Scientist: The target is a YokE-like PH domain-containing protein from Bacillota, with this sequence: MTLFMNEKDMNEMLASICPDGETYQGKAWGTLMSGTAEMLALGALSNVYCYVGVTEKTLVIAVLETFDISHIYGKICIPFDQFDELKVQKGLLPSQRIIKAKSGKTKIKLSLVNNSITAKIKDQKQGMLAICEVLERLKH

The starting minibinder is: MSKEEMIEYVKQRIDMAEHSLLAALDHYLMDKDDEFGEGYDAEADIKMLMKKIKELKELLAELESQ

Backbone model:
């Protein structure tokens, strides 16, 4: 049991929901803004923490429990060929990226920040940049 | 939980809350009419997160002073 965000939990949780035969090209933690269709269906009214990964063909989000970040609350998996819209934007600060995606009735708005003072996820910047590079290459 | 472990926990919760605050601020200042954040009450989150961060920083200072 751990009370922290950490690379072991990120790797295990993302592995548990990884589509068969796919390999993550980037992983990072982030903030999923409430008000998305998936979050509203789960009853969340404020933003929540998540682990995010991209494979060669899927965006994968492990949504964490607000009061127990050692457990997955839900999952969001969007194959790249099912994007109706996809935007990758700079956020308020240069360290931040905002990912917006729509697939049918599913809409997400995700914030990734490339620096963290916690030592538990050392490759956060590299993971965020890898996620954004994969998504930027997709035709919208 | 040891005092050192409590300090590390509180530090991580501050970092997580600051990242969440940055997301809320970006939405509120830049994108509040954006359909991708429809239904999200960024102003309420900003108020709650600022209070939480202040309280966590006060707790951290108390733990470090012992």
């Amino acid at each position: 049991m751990t009370l922290f965000m950490n690379e072991k939990d990120m790797n295990e949780m993302l592995a548990s929901i990884c589509p068969d035969g796919e390999t993550y090209q980037g992983k990072a933690w982030g903030t999923l803004m409430s008000g998305t269709a998936e979050m509203l269906a789960l009853g969340a009214l404020s933003n929540v923490y998540c682990y995010v990964g991209v494979t060669e063909k899927t965006l994968v989000i492990a949504v964490l429990e607000t009061f127990d970040i050692s457990h997955i609350y839900g999952k969001i998996c969007i194959p790249f060929d099912q994007f109706d819209e996809l935007k990758v934007q700079k956020g308020l600060l240069p360290s931040q990226r905002i990912i917006k995606a729509k697939s049918g009735k599913t809409k997400i708005k995700l914030s990734l920040v490339n620096n963290s003072i916690t030592a538990k996820i050392k490759d956060q910047k590299q993971g965020m940049l890898a996620i954004c590079e994969v998504l930027e290459r997709l035709k919208h | 939980m040891s005092k050192e472990e409590m300090i590390e926990y509180v530090k991580q919760r501050i970092d997580m809350a600051e990242h969440s605050l940055l997301a809320a601020l970006d939405h509120y200042l830049m994108d509040k009419d954006d359909e991708f954040g429809e239904g999200y009450d960024a102003e309420a989150d900003i108020k709650m997160l600022m209070k939480k961060i202040k309280e966590l920083k006060e707790l951290l200072a108390e733990l470090e002073s012992q």

All structures and binding outcomes here are computed predictions rather than measurements.

The first step is His27Lys. The binder's His27, in its first helix, hydrogen-bonds to the target's Lys109. Which way does predicted affinity move?

Colleague: Downward. The new lysine touches the target's Met33, but the hydrogen bond is gone and its positive charge sits near Lys109. Repulsion probably contributes to the loss. The starting design remains the incumbent, our best so far.

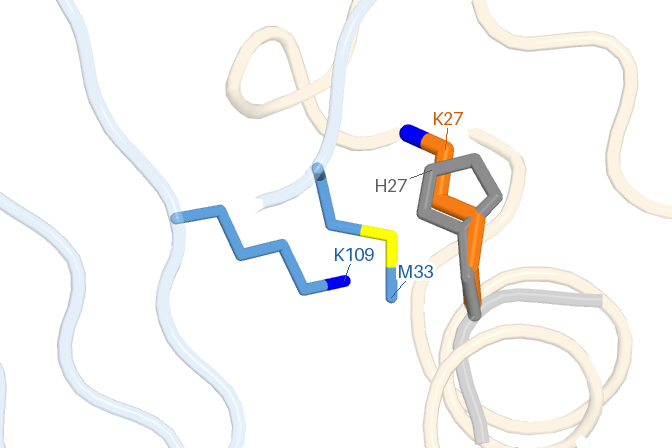
His27Lys beside the target's Met33 and Lys109, with the old side chain gray, the new one orange and target residues blue. In every panel, a dashed line is a polar contact in that particular model; some don't hold up in repeat predictions, and the text doesn't count them.

Scientist: The binder's loop residue Tyr40 rests against the target's Met33, Ser34 and Asn47, hydrogen-bonding to the last. Is Tyr40Arg predicted to bind more strongly than the incumbent?

Colleague: No, about equally, so Tyr40 stays. Arginine keeps the bond to Asn47, adds one to the backbone of Ser34 and reaches Gly35. These may make up for losing the ring.

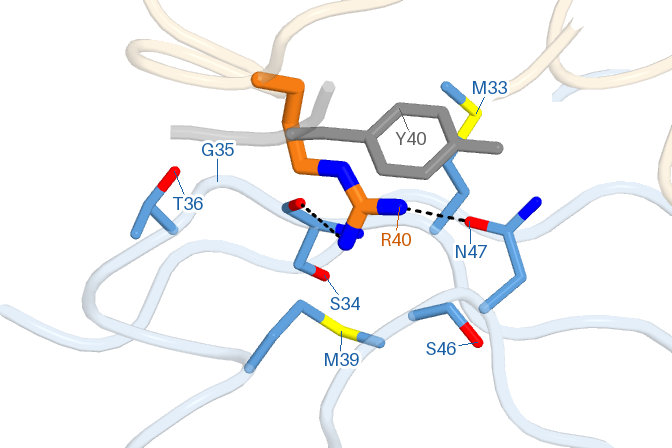
Tyr40Arg near the target's Met33, Ser34, Gly35 and Asn47.

Scientist: Tyr9, in the binder's first helix, lies against the target's Leu3 and Phe4. True or false: Tyr9Phe costs some predicted binding.

Colleague: False; it gains, and becomes the incumbent. Phenylalanine touches the same residues, and the binder's Arg13 now hydrogen-bonds to the backbone of Leu3. This greasy patch probably prefers a ring without a polar hydroxyl.

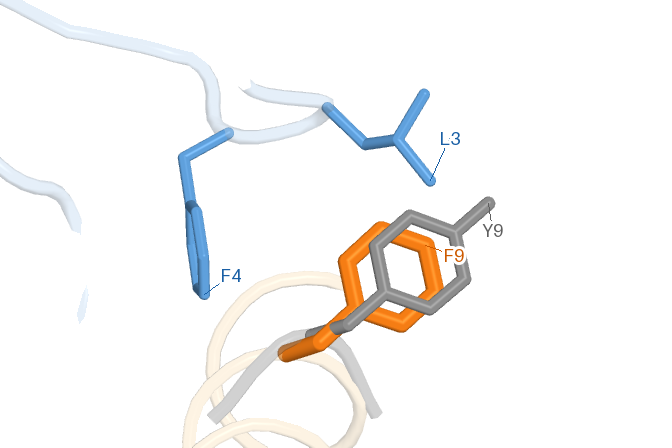
Tyr9Phe against the target's Leu3 and Phe4.

Scientist: Next come Glu8Ala and Arg13Glu together. In the incumbent, Glu8 touches the target's Phe4 and forms a salt bridge with its Lys120, while Arg13 has that bond to Leu3. Should we expect worse binding?

Colleague: Yes, far worse, and both are discarded. Ala8 still touches Phe4 but cannot form a salt bridge, and Glu13 makes no lasting contact. Either lost polar interaction could matter; this step cannot separate them.

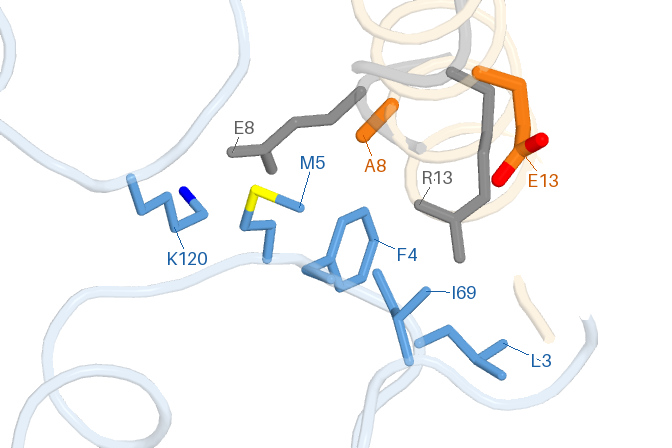
Glu8Ala and Arg13Glu near the target's Leu3, Phe4 and Lys120.

Scientist: The binder's Ser20 hydrogen-bonds to the target's Asn47, while Glu55, in the second helix, has no persistent target contact. Where do Ser20Ala and Glu55Ile send predicted affinity?

Colleague: Neither up nor down, so the incumbent stands. Ala20 gives up the bonding to Asn47 and nestles against the target's Tyr49, perhaps an even trade. Ile55 stays out of the interface.

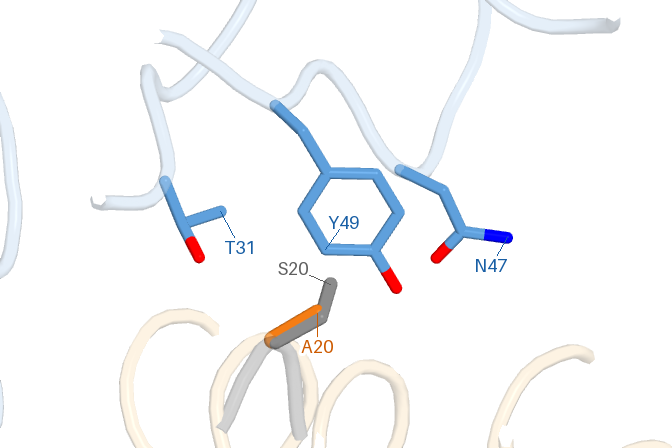
Ser20Ala near the target's Thr31, Asn47 and Tyr49.

Scientist: The binder's Met1 just grazes the target's Leu3, and its Leu25 grazes Leu92. Do Met1Val and Leu25Asn make a stronger binder in the predictions?

Colleague: No, a weaker one, and neither is kept. Val1 loses touch with the target, Asn25 still skims Leu92, and the binder's Ser20 loses its backbone bond to the target's Asn47. These small changes explain little. Asparagine is a poor helix former, which might matter, but neither mutation is isolated.

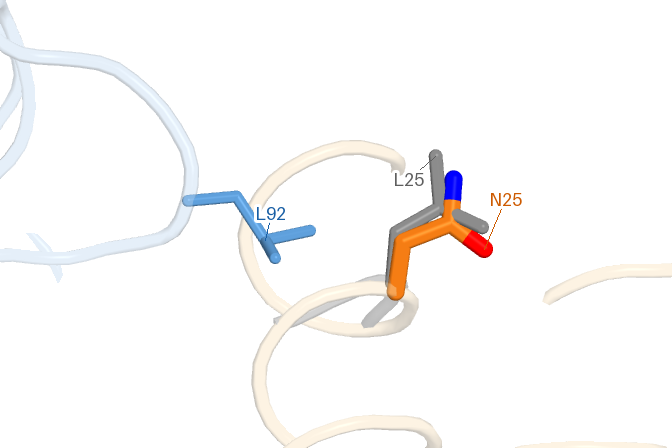
Leu25Asn beside the target's Leu92.

Scientist: Phe36, in the binder's loop, lies across the target's Glu85, Lys100, Ala101, Lys102 and Lys109. True or false: Phe36Lys is expected to lose binding.

Colleague: True, so Phe36 stays. Lysine leaves that surface and only brushes the target's Lys107. The ring probably rests on the hydrocarbon stems of the target's lysines, whose charged tips would repel another lysine.

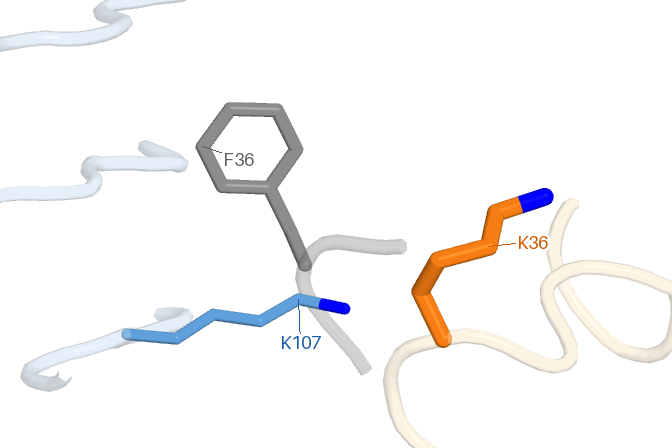
Phe36Lys near the target's Lys107, with the old binder laid onto the new pose.

Scientist: Met16, midway along the binder's first helix, contacts the target's Met5, Trp29, Tyr49 and Ile69, with a backbone hydrogen bond to Tyr49. Should Met16Ile bind worse?

Colleague: Yes, the prediction is far worse, and it is rejected. Of those partners, isoleucine keeps only Tyr49. The binder's Gln12 also loses its packing against Met5, and Arg13 its bond to Leu3. The pocket seems to need methionine's long, flexible reach, which a shorter, branched side chain lacks.

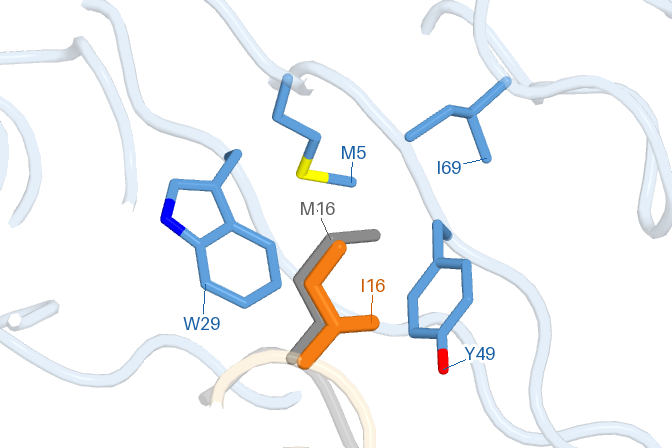
Met16Ile among the target's Met5, Trp29, Tyr49 and Ile69.

Scientist: Now Glu38Lys with Tyr40Gln, both in the binder's loop. Glu38 lightly touches the target's Gly35, Thr36 and Lys107; Tyr40 still meets Met33, Ser34 and Asn47. Which way does affinity go?

Colleague: It likely drops, so neither carries forward. Lys38 only skims Gly35. Gln40 keeps Met33 and the bond to Asn47 but loses Ser34, and the binder's Asp45 loses its bond to the Asn47 backbone. Reduced coverage at position 40 could be responsible, as could the charge reversal at 38.

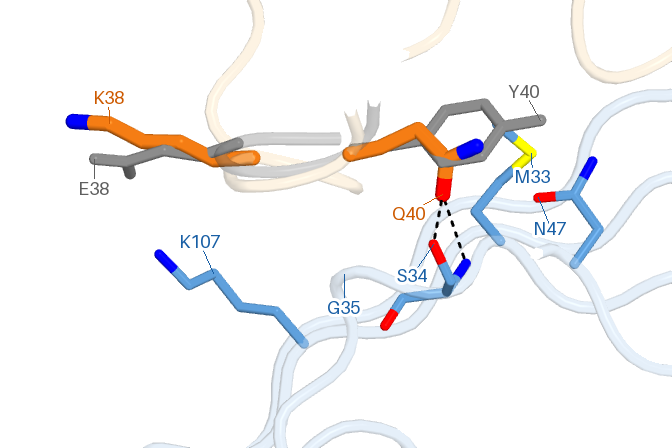
Tyr40Gln and Glu38Lys near the target's Met33, Ser34, Gly35, Asn47 and Lys107.

Scientist: Back to the binder's Phe9, against the target's Leu3 and Phe4. Is Phe9Met modelled as stronger?

Colleague: No, weaker, and Phe9 stays. Methionine touches the same residues, so the contacts alone don't explain it. Taken with the tyrosine result, it suggests that the patch prefers a side chain that is both aromatic and nonpolar.

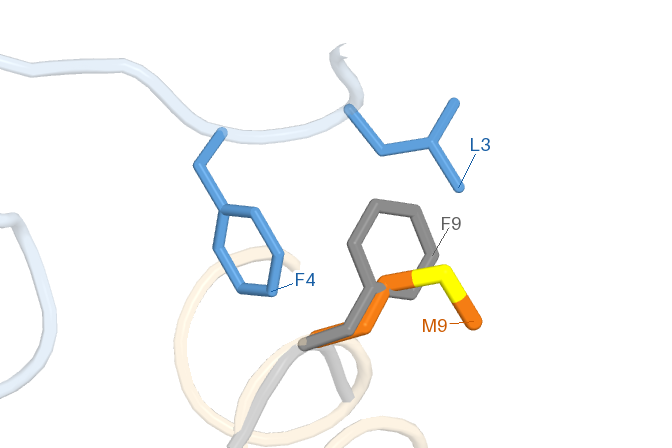
Phe9Met against the target's Leu3 and Phe4.

Scientist: Leu22, in the binder's first helix, sits against the target's Leu92, Leu93 and Gln96. True or false: Leu22Lys gives up predicted binding.

Colleague: True, and it is set aside. Lysine retains Leu93 and makes a backbone hydrogen bond to Gln96, but loses Leu92. A charged group is probably a poor replacement for leucine beside this hydrophobic loop.

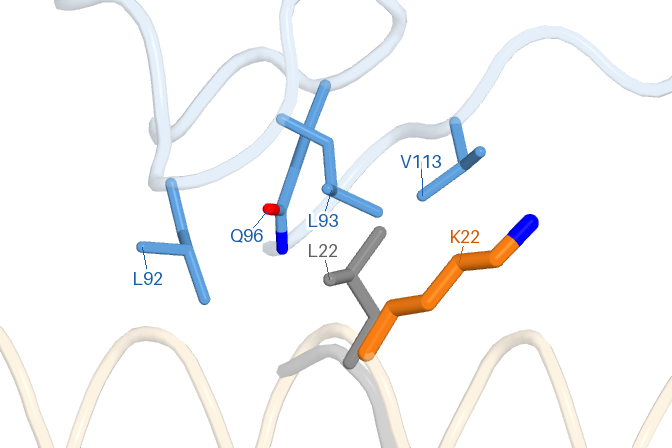
Leu22Lys near the target's Leu92, Leu93, Gln96 and Val113.

Scientist: The binder's Asp15 hydrogen-bonds to the target's Ser116. Its Asp45, in the second helix, touches the target's Ser46 and bonds to the backbone of Asn47. Would Asp15Glu with Asp45Arg be expected to bind worse?

Colleague: No, about the same, and the incumbent holds. Glu15 reaches the backbone of the target's Ile117, Thr118 and Ala119, while Arg45 bonds to Asn47 and the Ser46 backbone. However, the binder's Ser20 and Tyr40 lose bonds to Asn47, and its His19 loses contact with Ser116. The gains and losses may cancel.

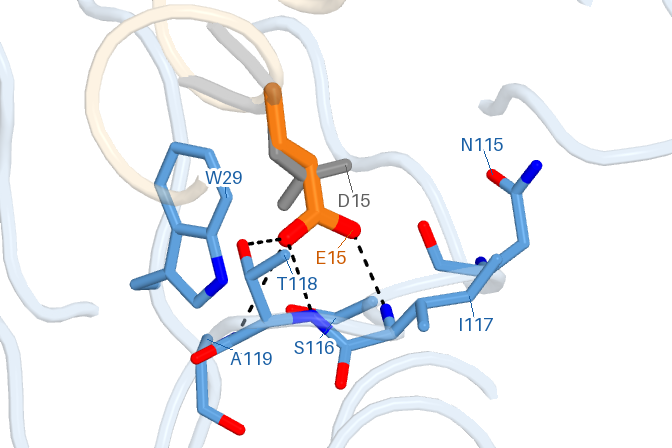
Asp15Glu beside the target's Ser116, Ile117, Thr118 and Ala119.

Scientist: Next is Arg13Asn alone. The binder's Arg13 bonds to the backbone of the target's Leu3. What happens to affinity?

Colleague: It likely falls, so Arg13 stays. Asparagine makes no lasting contact, and the neighboring Gln12 loses both its packing and its hydrogen bond with the target's Met5. As glutamate also loses contact here, arginine's length and hydrogen-bond donors probably help hold the target's N-terminal segment.

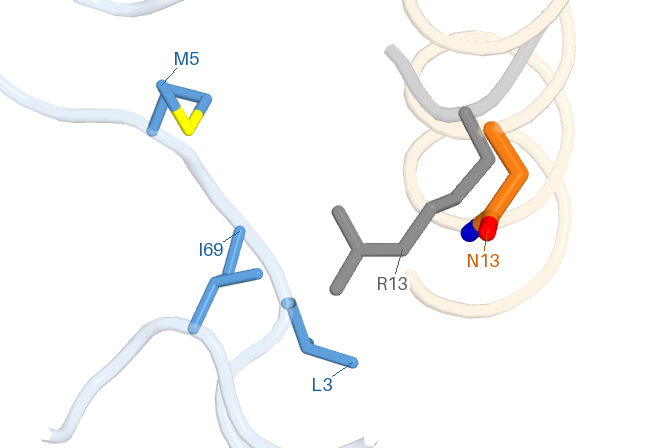
Arg13Asn near the target's Leu3, Met5 and Ile69.

Scientist: Now Leu29Ile with Glu38Lys. The binder's Leu29 leans on the target's Leu92, and Glu38 has its faint contacts with Gly35, Thr36 and Lys107. Is this pair predicted to be stronger?

Colleague: No, equivalent, so nothing changes. Ile29 preserves the hydrophobic contact, and Lys38 has no stable partner on the target. Its tolerance here hints that Tyr40Gln accounts for the earlier loss, though neither step tests a mutation alone.

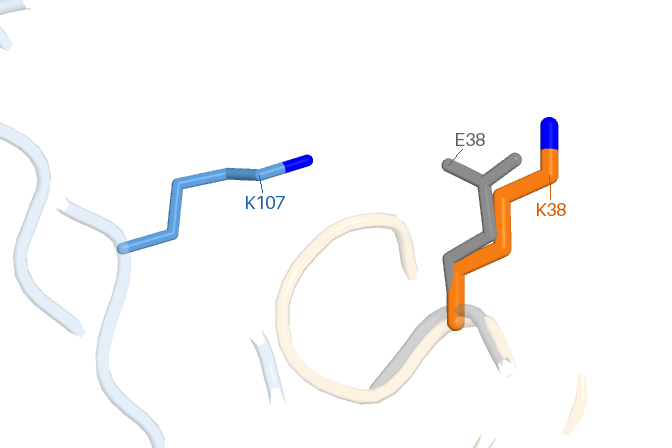
Glu38Lys near the target's Lys107.

Scientist: The binder's Ala17 just reaches the target's Tyr49, and Phe36 covers the patch around Glu85 and Lys100. True or false: Ala17Leu with Phe36Leu costs predicted binding.

Colleague: True, a great deal, and both are dropped. Leu36 touches only the target's Lys100 and Lys107. Leu17 still only grazes Tyr49, while the binder's Gln12 and Arg13 lose contacts with the target's Met5 and Leu3. Losing the ring may hurt, as with Phe36Lys, but extra bulk at 17 could also unsettle the helix.

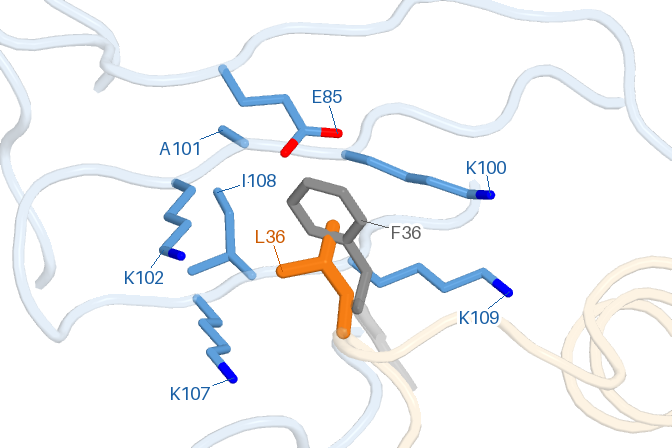
Phe36Leu near the target's Glu85, Lys100, Lys102, Lys107 and Lys109.

Scientist: Asp15Thr alone changes the binder residue that bonds to the target's Ser116. Should we expect it to bind worse?

Colleague: No, about the same; Asp15 stays. Threonine keeps only a glancing contact with Ser116, and the binder's His19 loses touch with that serine. The aspartate's hydrogen bond appears to contribute little.

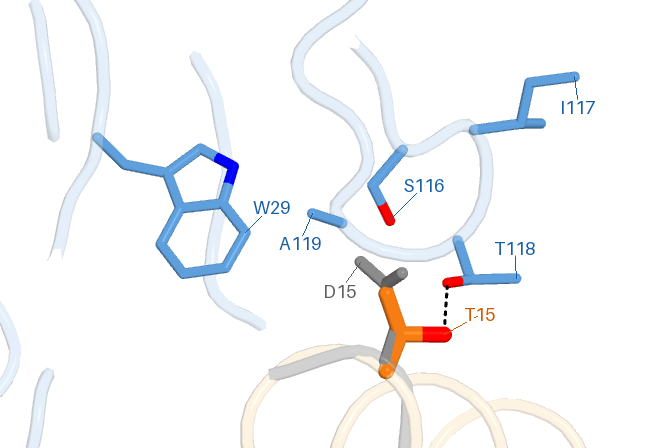
Asp15Thr near the target's Trp29, Ser116 and Thr118.

Scientist: In the binder's loop, Glu35 sits near the target's similarly charged Glu85, and Gly37 makes slight contact with the target's Lys109. Which way do Glu35Gln and Gly37Ala shift affinity?

Colleague: Upward, by prediction, giving a new incumbent. Gln35 hydrogen-bonds to Glu85. Ala37 and the binder's Asp34 now pack against Lys109, while Phe36 gives up that contact. Replacing repulsion with a hydrogen bond could help, as could alanine's added packing and lower flexibility, but the credit cannot be divided.

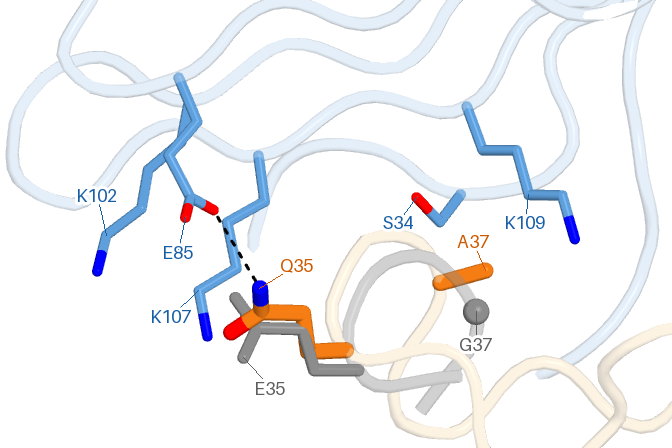
Glu35Gln and Gly37Ala near the target's Glu85, Lys107 and Lys109.

Scientist: Which design is best overall?

Colleague: That one, carrying Tyr9Phe, Glu35Gln and Gly37Ala. It is predicted to bind far better than the start, with a confidently modelled interface. Its sequence is: MSKEEMIEFVKQRIDMAEHSLLAALDHYLMDKDDQFAEGYDAEADIKMLMKKIKELKELLAELESQ

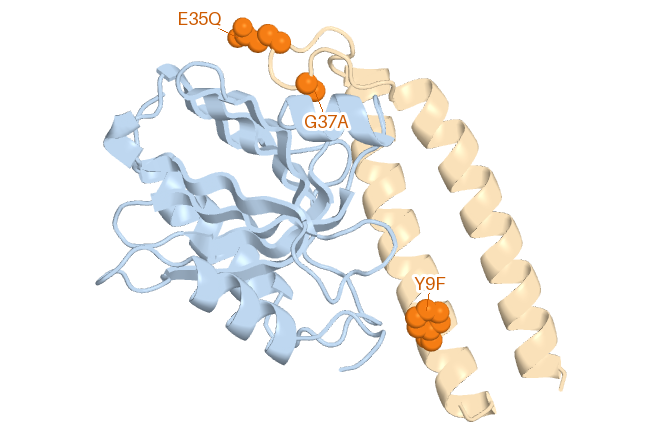
The final complex, with the target pale blue, the binder pale orange and side chains that differ from the start as orange spheres.

Scientist: So what does this target want from a binder?

Colleague: Along the binder's first helix, the predictions favor a nonpolar ring at 9 against the target's Leu3 and Phe4, arginine at 13 to reach the Leu3 backbone, flexible methionine at 16 for the pocket around Trp29, and leucine at 22 against Leu92 and Leu93.

Toward the target's lysine-rich strands, they favor histidine over lysine at binder position 27, phenylalanine at 36, and the pairing of neutral Gln35 with Ala37. The binder's Asp31 and Asp34 supply salt bridges there, though no step tests them. Position 40 accepts tyrosine or arginine, and positions 15, 20, 29, 38, 45 and 55 appear tolerant of at least some changes.

The predictions argue against positive charge at 22, 27 or 36, shorter side chains at 13 or 16, and giving up the ring at 9 or 36. Extra hydrogen bonds alone do not guarantee a predicted gain, especially when neighboring residues lose theirs.